# Side-chain swaps in a nanobody against a DUF2513 protein

The surface covered by this nanobody was a helix, studded with charged side chains, and a neighbouring acidic loop. It belonged to a DUF2513 domain-containing protein from Chloroflexota, possibly one domain of a longer chain. All structures and binding effects described here were computed, and none was measured.

Target: MKRYMALILEILRFTERQCGDEHMIQPPEIDGYTPRQVHYHVGLCGEAGYLHVQASSKRGEFFIQSLTWQGHEELDKHRNGARS

Starting nanobody: EVQLQASGGGFVQPGGSLRLSCAASGYTSGIARMGWFRQAPGKEREFVSAINMRDGSRTYYADSVKGRFTISRDNSKNTVYLQMNSLRAEDTATYYCAPSLISSLDFSAKWYDYWGQGTQVTVSS

This is the structural model for those sequences.
């Protein structure tokens, strides 16, 4: 399965907006990617240290718990570089 | 901050056409999706259309406008258009465009952080 950095970033952005009141967030459906691709990339975010994730009882599926410090740093790179 | 300015509204008879434009300014490189919403007085803001900014062939429409409205973007990705054909009185509303950094298949307004000034569309005989 190919890694798409655009999908990584959308997952992190989604988490930042959802993460504040809830832990155990269902990964989003993201336009242009299959549910398998989204869950694969959630797993990659966990491996990269960008997210705290929880494996579900269903194989290859995850829940999102929160951004890590490194996850915030990765988002900031793309936020700051886009200023003006 | 991305700023979006909608324009192209006006007065038109039923069955007529209008083309709305949405111009982006400021930071635009993080926009995953552009959406059109509309709001009539006394009603909630409702989803009209969306276009994926990574793949402009991925377009979405509210059931009430399918077959009549077409969303598109230019190659510069600075401007998004909404071609509105076969207009009806119920299409009368203020139309807003809004950016989203998230292209989730939830088209609700909660995923949009900034709303520009809208453009008025009035359809009456």
């Amino acid at each position: 399965m190919k890694r798409y950095m655009a999908l990584i970033l959308e997952i992190l952005r989604f988490t930042e907006r959802q993460c504040g009141d809830e832990h155990m967030i269902q990964p989003p459906e993201i336009d242009g990617y299959t549910p398998r691709q989204v869950h694969y990339h959630v797993g990659l975010c966990g491996e990269a240290g960008y997210l705290h994730v929880q494996a579900s009882s269903k194989r290859g599926e995850f829940f999102i718990q929160s951004l890590t410090w490194q996850g915030h740093e990765e988002l900031d790179k793309h936020r700051n570089g886009a200023r003006s | 901050e991305v700023q979006l300015q909608a324009s192209g509204g006006g007065f038109v008879q039923p069955g007529g056409s209008l083309r709305l434009s949405c111009a982006a300014s400021g930071y635009t490189s993080g926009i995953a999706r552009m959406g059109w919403f509309r709001q009539a007085p006394g009603k909630e803001r409702e989803f009209v259309s969306a276009i994926n900014m990574r793949d402009g062939s991925r377009t979405y429409y509210a059931d009430s406008v399918k077959g009549r409205f077409t969303i598109s973007r230019d190659n510069s990705k600075n401007t998004v258009y909404l071609q509105m054909n076969s207009l009806r009185a119920e299409d009368t509303a203020t139309y807003y465009c809004a950016p989203s950094l998230i292209s989730s298949l939830d088209f609700s307004a909660k995923w949009y952080d900034y709303w520009g000034q809208g453009t008025q569309v009035t359809v009456s005989s």

Residues are numbered sequentially along each chain, without an antibody numbering scheme. Every swap was made in the nanobody, and each step was built on and compared with the best design so far.

## Step 1: Y27N/L101N/S103A

Y27N/L101N/S103A was predicted to be harmful. In CDR3, L101 had packed against target R13, while S103 had hydrogen-bonded to target E10 and D31. Y27 in CDR1 had only grazed the target's tail. The variant could not be placed reliably, and no single swap could be blamed. The starting design was kept.

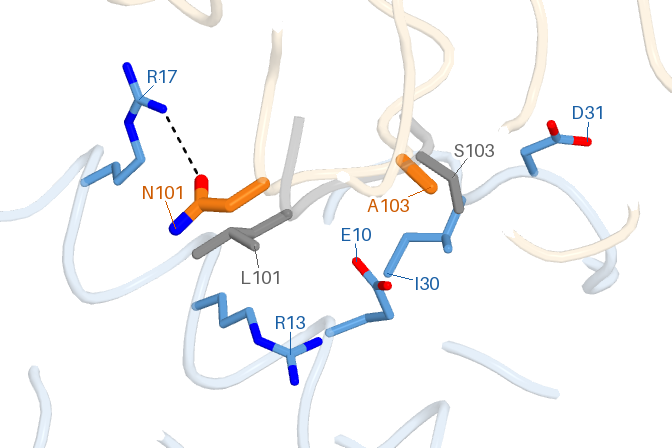
S103A and L101N near target E10, R13 and D31, with old side chains gray, new ones orange and target residues blue. Throughout, dashed lines are the polar contacts of just the one model drawn; only those that persist from model to model count as bonds in the text.

## Step 2: A32K/R58N/S103Y

A32K/R58N/S103Y was expected to reduce affinity greatly. It removed the charge with which CDR2's R58 had paired with target D31, and put bulky residues at binder positions 32 and 103, both near target E10. Either effect might have mattered, but the pose was too uncertain to tell, and the swaps were dropped.

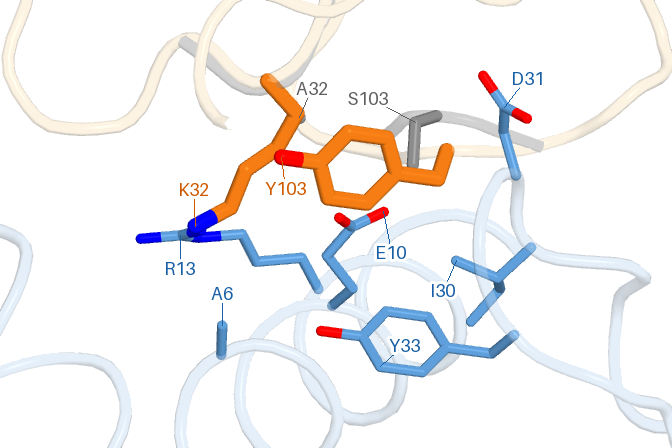
S103Y and A32K near target E10, R13 and D31, with the variant laid onto the earlier pose.

## Step 3: N52T

The prediction for N52T was very harmful. N52 in CDR2 had hydrogen-bonded to target D31. Threonine is also polar, but its shorter, branched side chain perhaps could not make that bond. No dependable pose emerged, and asparagine stayed.

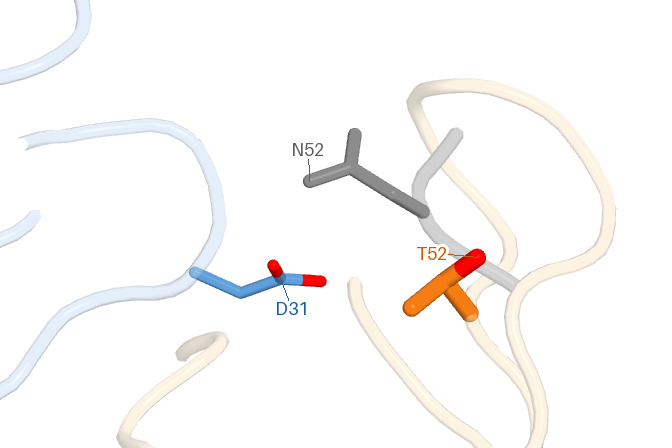
N52T beside target D31.

## Step 4: I102F

On its own, I102F was predicted to be very harmful. I102 in CDR3 had rested against target R13 and R17, whose long side chains offer some nonpolar surface. With phenylalanine the binding geometry became uncertain, leaving the cause unexplained. The swap was not adopted here.

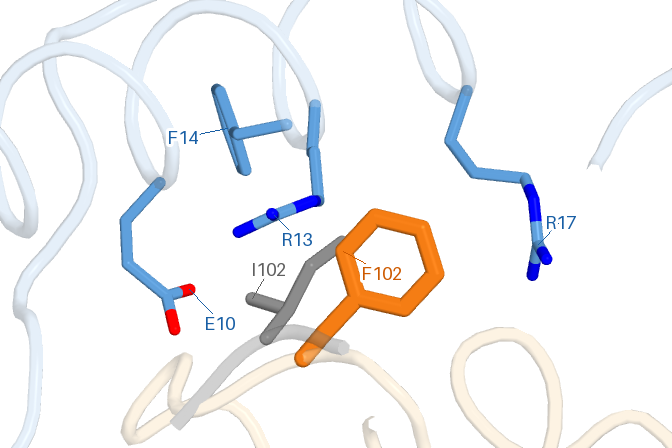
I102F among target E10, R13, F14 and R17.

## Step 5: G30A

G30A was predicted to be harmless, though no help. Glycine and alanine alike only brushed target R13 from CDR1, so the added methyl group apparently had little to do. The starting design remained the best design so far.

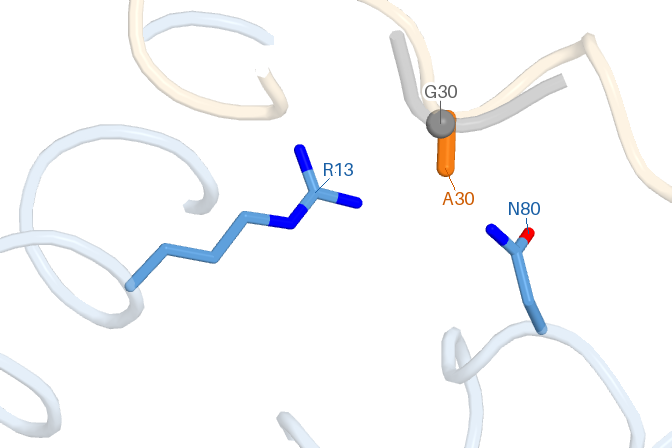
G30A near target R13 and N80.

## Step 6: I102W

A large drop in affinity was expected from I102W, which was discarded. Tryptophan may have been too bulky for isoleucine's place against target R13 and R17, although no trustworthy pose was available to confirm this.

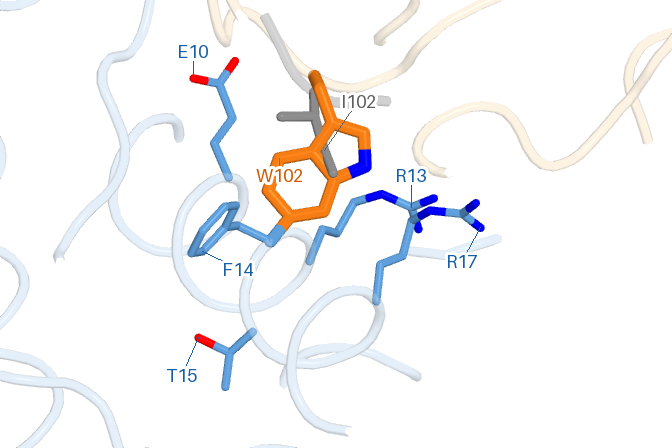
I102W among target R13, F14, T15 and R17.

## Step 7: W111Y

W111Y was predicted to be harmful. W111 in CDR3 had lain across target F14, R17 and Q18, with its backbone hydrogen-bonded to R17. The variant's position was unresolved, but tyrosine's smaller ring plausibly covered this patch less well. Tryptophan was retained.

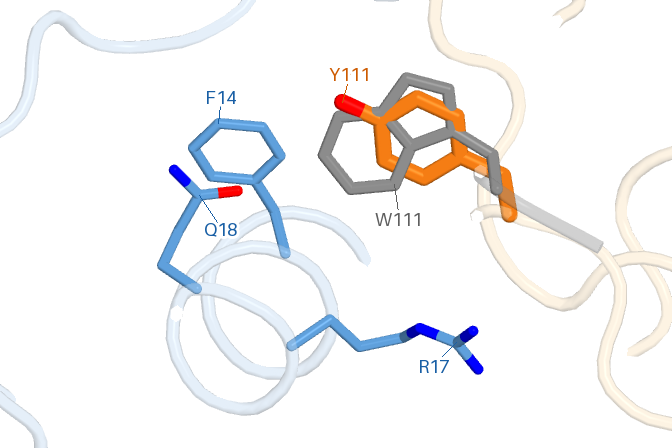
W111Y against target F14, R17 and Q18.

## Step 8: R58F

R58F was expected to reduce affinity sharply. Arginine had both packed against target D31 and G32 and formed a salt bridge with D31. Phenylalanine can pack but has no charge, a likely reason why no convincing complex was modelled. Arginine stayed.

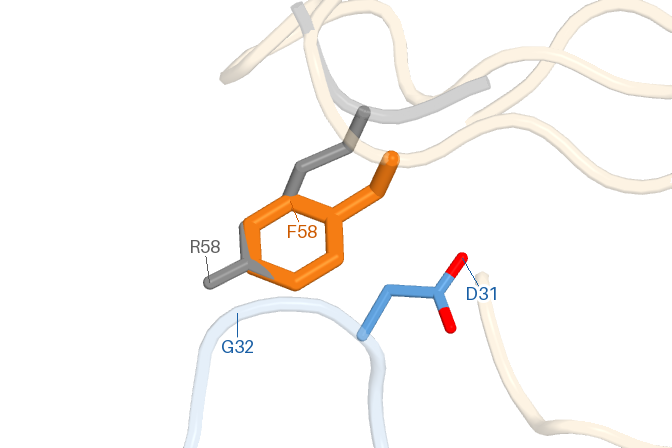
R58F beside target D31 and G32.

## Step 9: S29D/I102F/Y114F

Together, S29D/I102F/Y114F were predicted to be helpful. Binder F102 kept isoleucine's packing against target R13 and R17 and also reached target F14. Binder positions 29 and 114, previously without steady contacts, now grazed target N80 and R83, respectively.

Because I102F alone had fared badly, the result apparently depended on one or both accompanying swaps, though their faint contacts did not explain how. This variant became the best design so far.

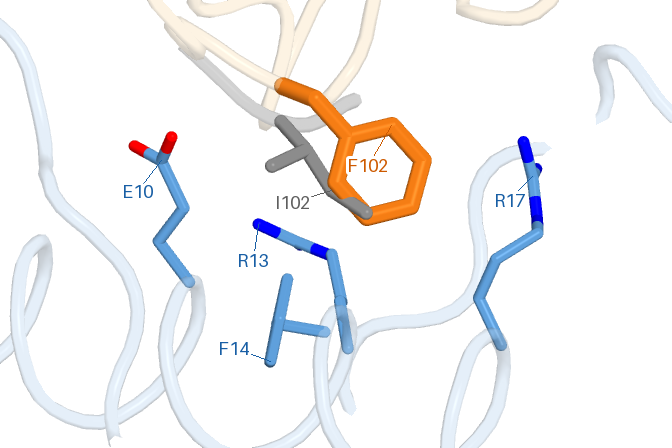
I102F among target E10, R13, F14 and R17.

## Step 10: Y27F

Y27F was expected to enhance affinity. Tyrosine had skimmed target H78, R79 and G81, whereas phenylalanine packed against target N80. Nearby, binder D29 gained a salt bridge with target R13 and a hydrogen bond to target H78. Removing the hydroxyl may have let CDR1 settle into a better position. The swap was carried forward.

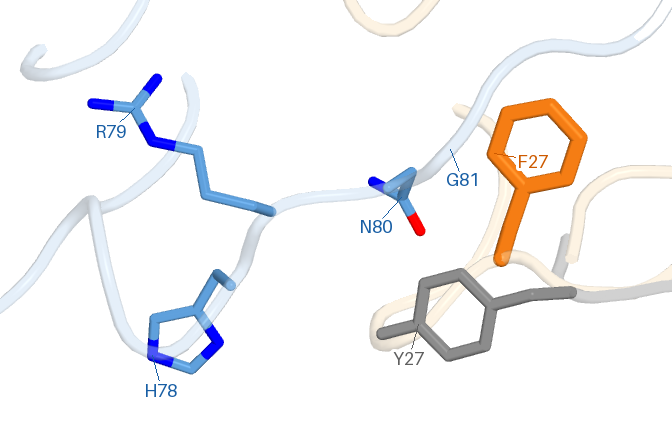
Y27F beside target H78, R79, N80 and G81.

## Step 11: F27W

F27W was predicted to be very harmful. Phenylalanine's packing against target N80 vanished, and tryptophan found no steady contact in its place. The larger ring presumably did not fit the same arrangement, so F27 was kept.

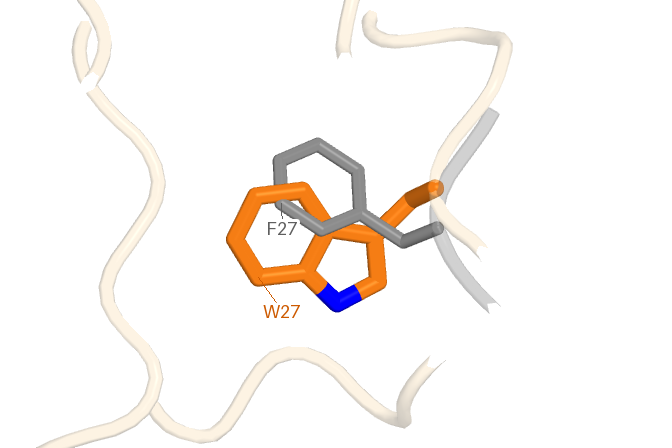
F27W, with the old binder laid onto the new pose and no target residue close enough to draw.

## Step 12: N52S/F102H/L105M

For N52S/F102H/L105M, the expectation was greatly reduced affinity. Binder N52 had hydrogen-bonded to target D31, and L105 in CDR3 had packed against that same residue. Histidine also put a more polar ring where F102 had met target R13, F14 and R17. The pose was unreliable and the effects inseparable, and none of the swaps was kept.

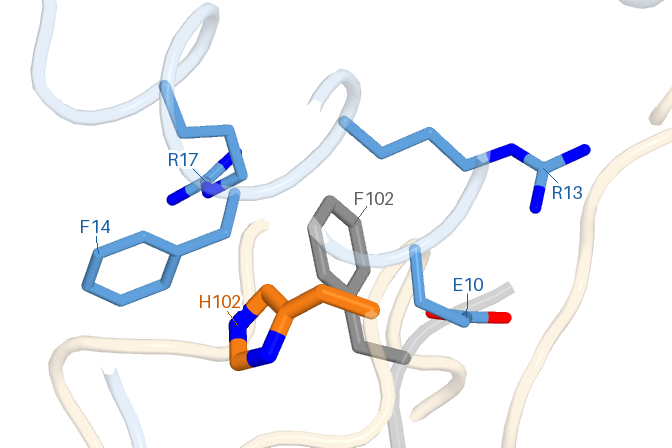
F102H among target E10, R13, F14 and R17.

## Step 13: F27I

F27I was predicted to be very harmful. Isoleucine still packed against target N80, so the contacts did not explain the loss. A flat ring may have supported CDR1 better than a branched chain, and phenylalanine remained.

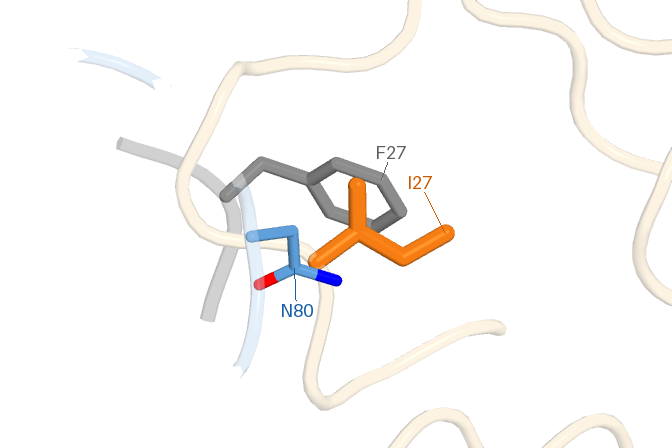
F27I beside target N80.

## Step 14: R54K

Although it conserved charge, R54K was expected to reduce affinity severely. R54 in CDR2 had formed a salt bridge with target E10. Lysine lacks arginine's reach and flat, multipronged hydrogen-bonding group, which may be why its complex could not be modelled with confidence. The swap was dropped.

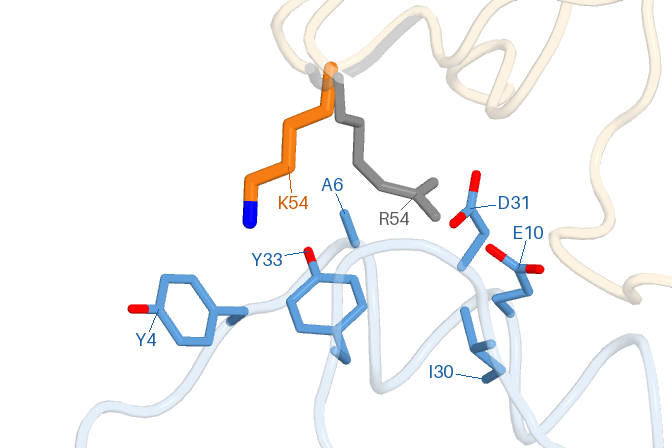
R54K near target E10, D31 and Y33, with the variant laid onto the earlier pose.

## Step 15: S104V

S104V was predicted to be helpful. Serine in CDR3 had made only glancing contact with target E10 and E29. Valine packed against target F14 and P28, a nonpolar pair well suited to its methyl groups. Binder L105 also gained a backbone-to-backbone hydrogen bond with target E29. This became the best design so far.

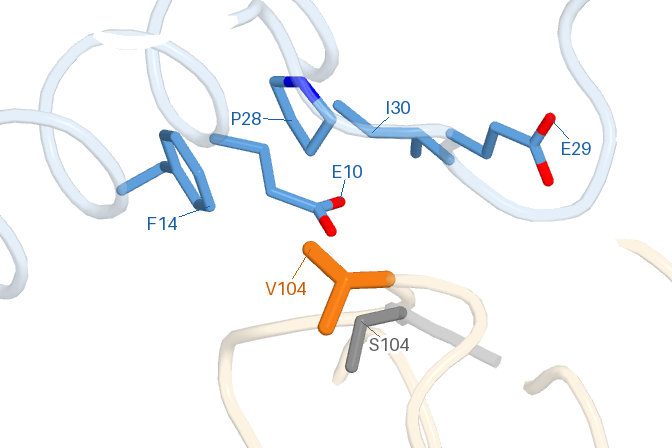
S104V among target E10, F14, P28 and E29.

## Step 16: S103G

S103G was expected to reduce affinity. Glycine preserved the backbone hydrogen bonds to target E10 and D31 but lost the side-chain bond to E10. That suggested a role for serine's hydroxyl, although glycine's flexibility could also have contributed. Serine was retained.

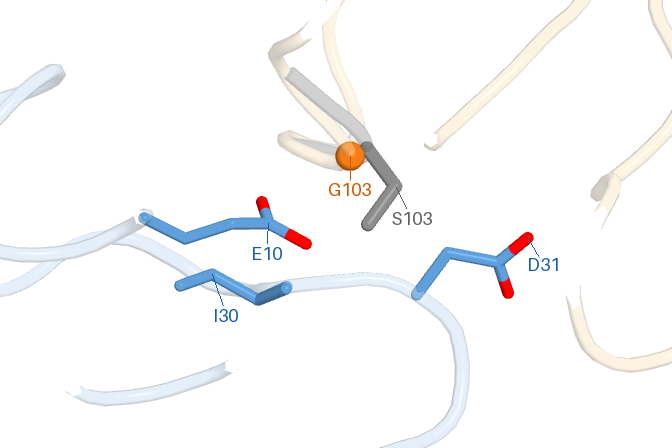
S103G beside target E10, I30 and D31.

## Step 17: R54Q

The predicted effect of R54Q was very harmful. Neutral glutamine lost the salt bridge with target E10 and had no steady contact. In CDR1, binder T28 also lost its hydrogen bond to target N80, and binder D29 its hold on target H78. Taken with R54K, this suggested that both arginine's charge and shape mattered, and it stayed.

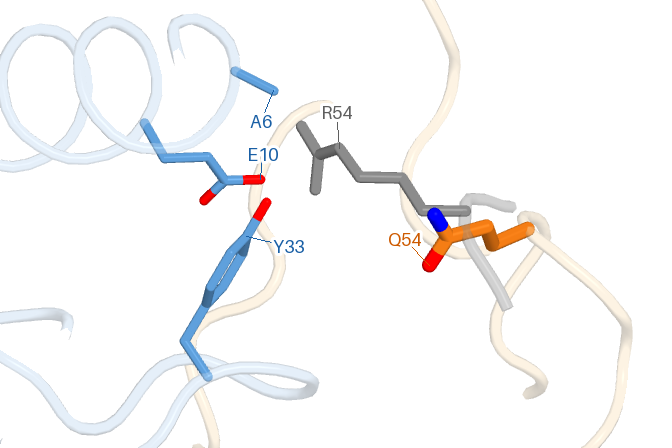
R54Q near target A6, E10 and Y33.

## Step 18: D29Y

D29Y was expected to reduce affinity greatly. Tyrosine packed along target K77 through N80 and hydrogen-bonded at both ends of that stretch. However, aspartate's salt bridge with target R13 and hydrogen bond to H78 disappeared, as did binder T28's bond to the backbone of target R79. Broader contact apparently could not replace these interactions, and aspartate was kept.

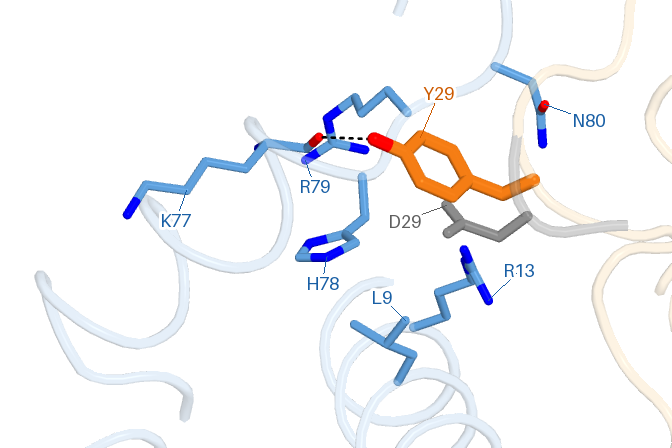
D29Y near target R13, K77, H78, R79 and N80.

## The design with Y27F/S29D/I102F/S104V/Y114F

The best design overall came from step 15. It had a confidently modelled interface and was expected to have much higher affinity than the starting nanobody.

Final nanobody: EVQLQASGGGFVQPGGSLRLSCAASGFTDGIARMGWFRQAPGKEREFVSAINMRDGSRTYYADSVKGRFTISRDNSKNTVYLQMNSLRAEDTATYYCAPSLFSVLDFSAKWYDFWGQGTQVTVSS

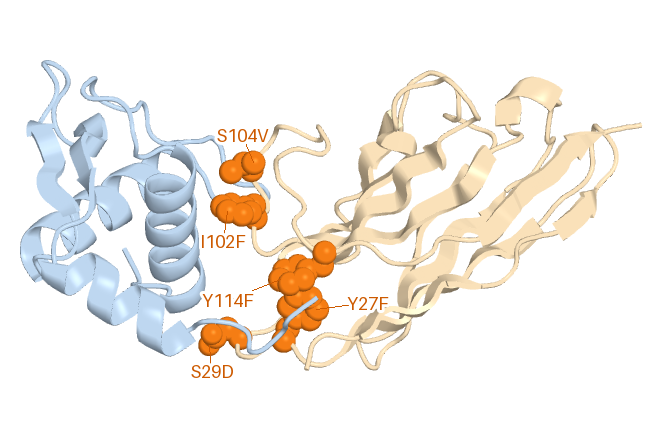
The final complex, with the target pale blue, the binder pale orange and side chains that differ from the start as orange spheres.

## What this target wants from a binder

The predictions favored specific polar partners for the target's acidic residues. Target E10 was served by binder R54 and S103, and target D31 by binder N52, R58 and framework Y60. The target's arginines paired with binder aspartates, R13 with D29 and R17 with D113. Y60 and D113 were never varied.

Around target F14, the predictions favored nonpolar CDR3 side chains: valine at 104, tryptophan at 111 and phenylalanine at 102, the last only in combination with other swaps. In CDR1, phenylalanine was preferred at 27, perhaps for shaping the loop, since it was not among the final design's main contacts.

The predictions argued against replacing R54, even with lysine, removing the charge at 58 or 29, exchanging N52 for threonine, or losing the hydroxyl at 103. They also disfavored tryptophan at 27 or 102, isoleucine at 27 and tyrosine at 111. A similar side chain was seldom a safe substitute, and a swap's predicted value could depend on the swaps made with it.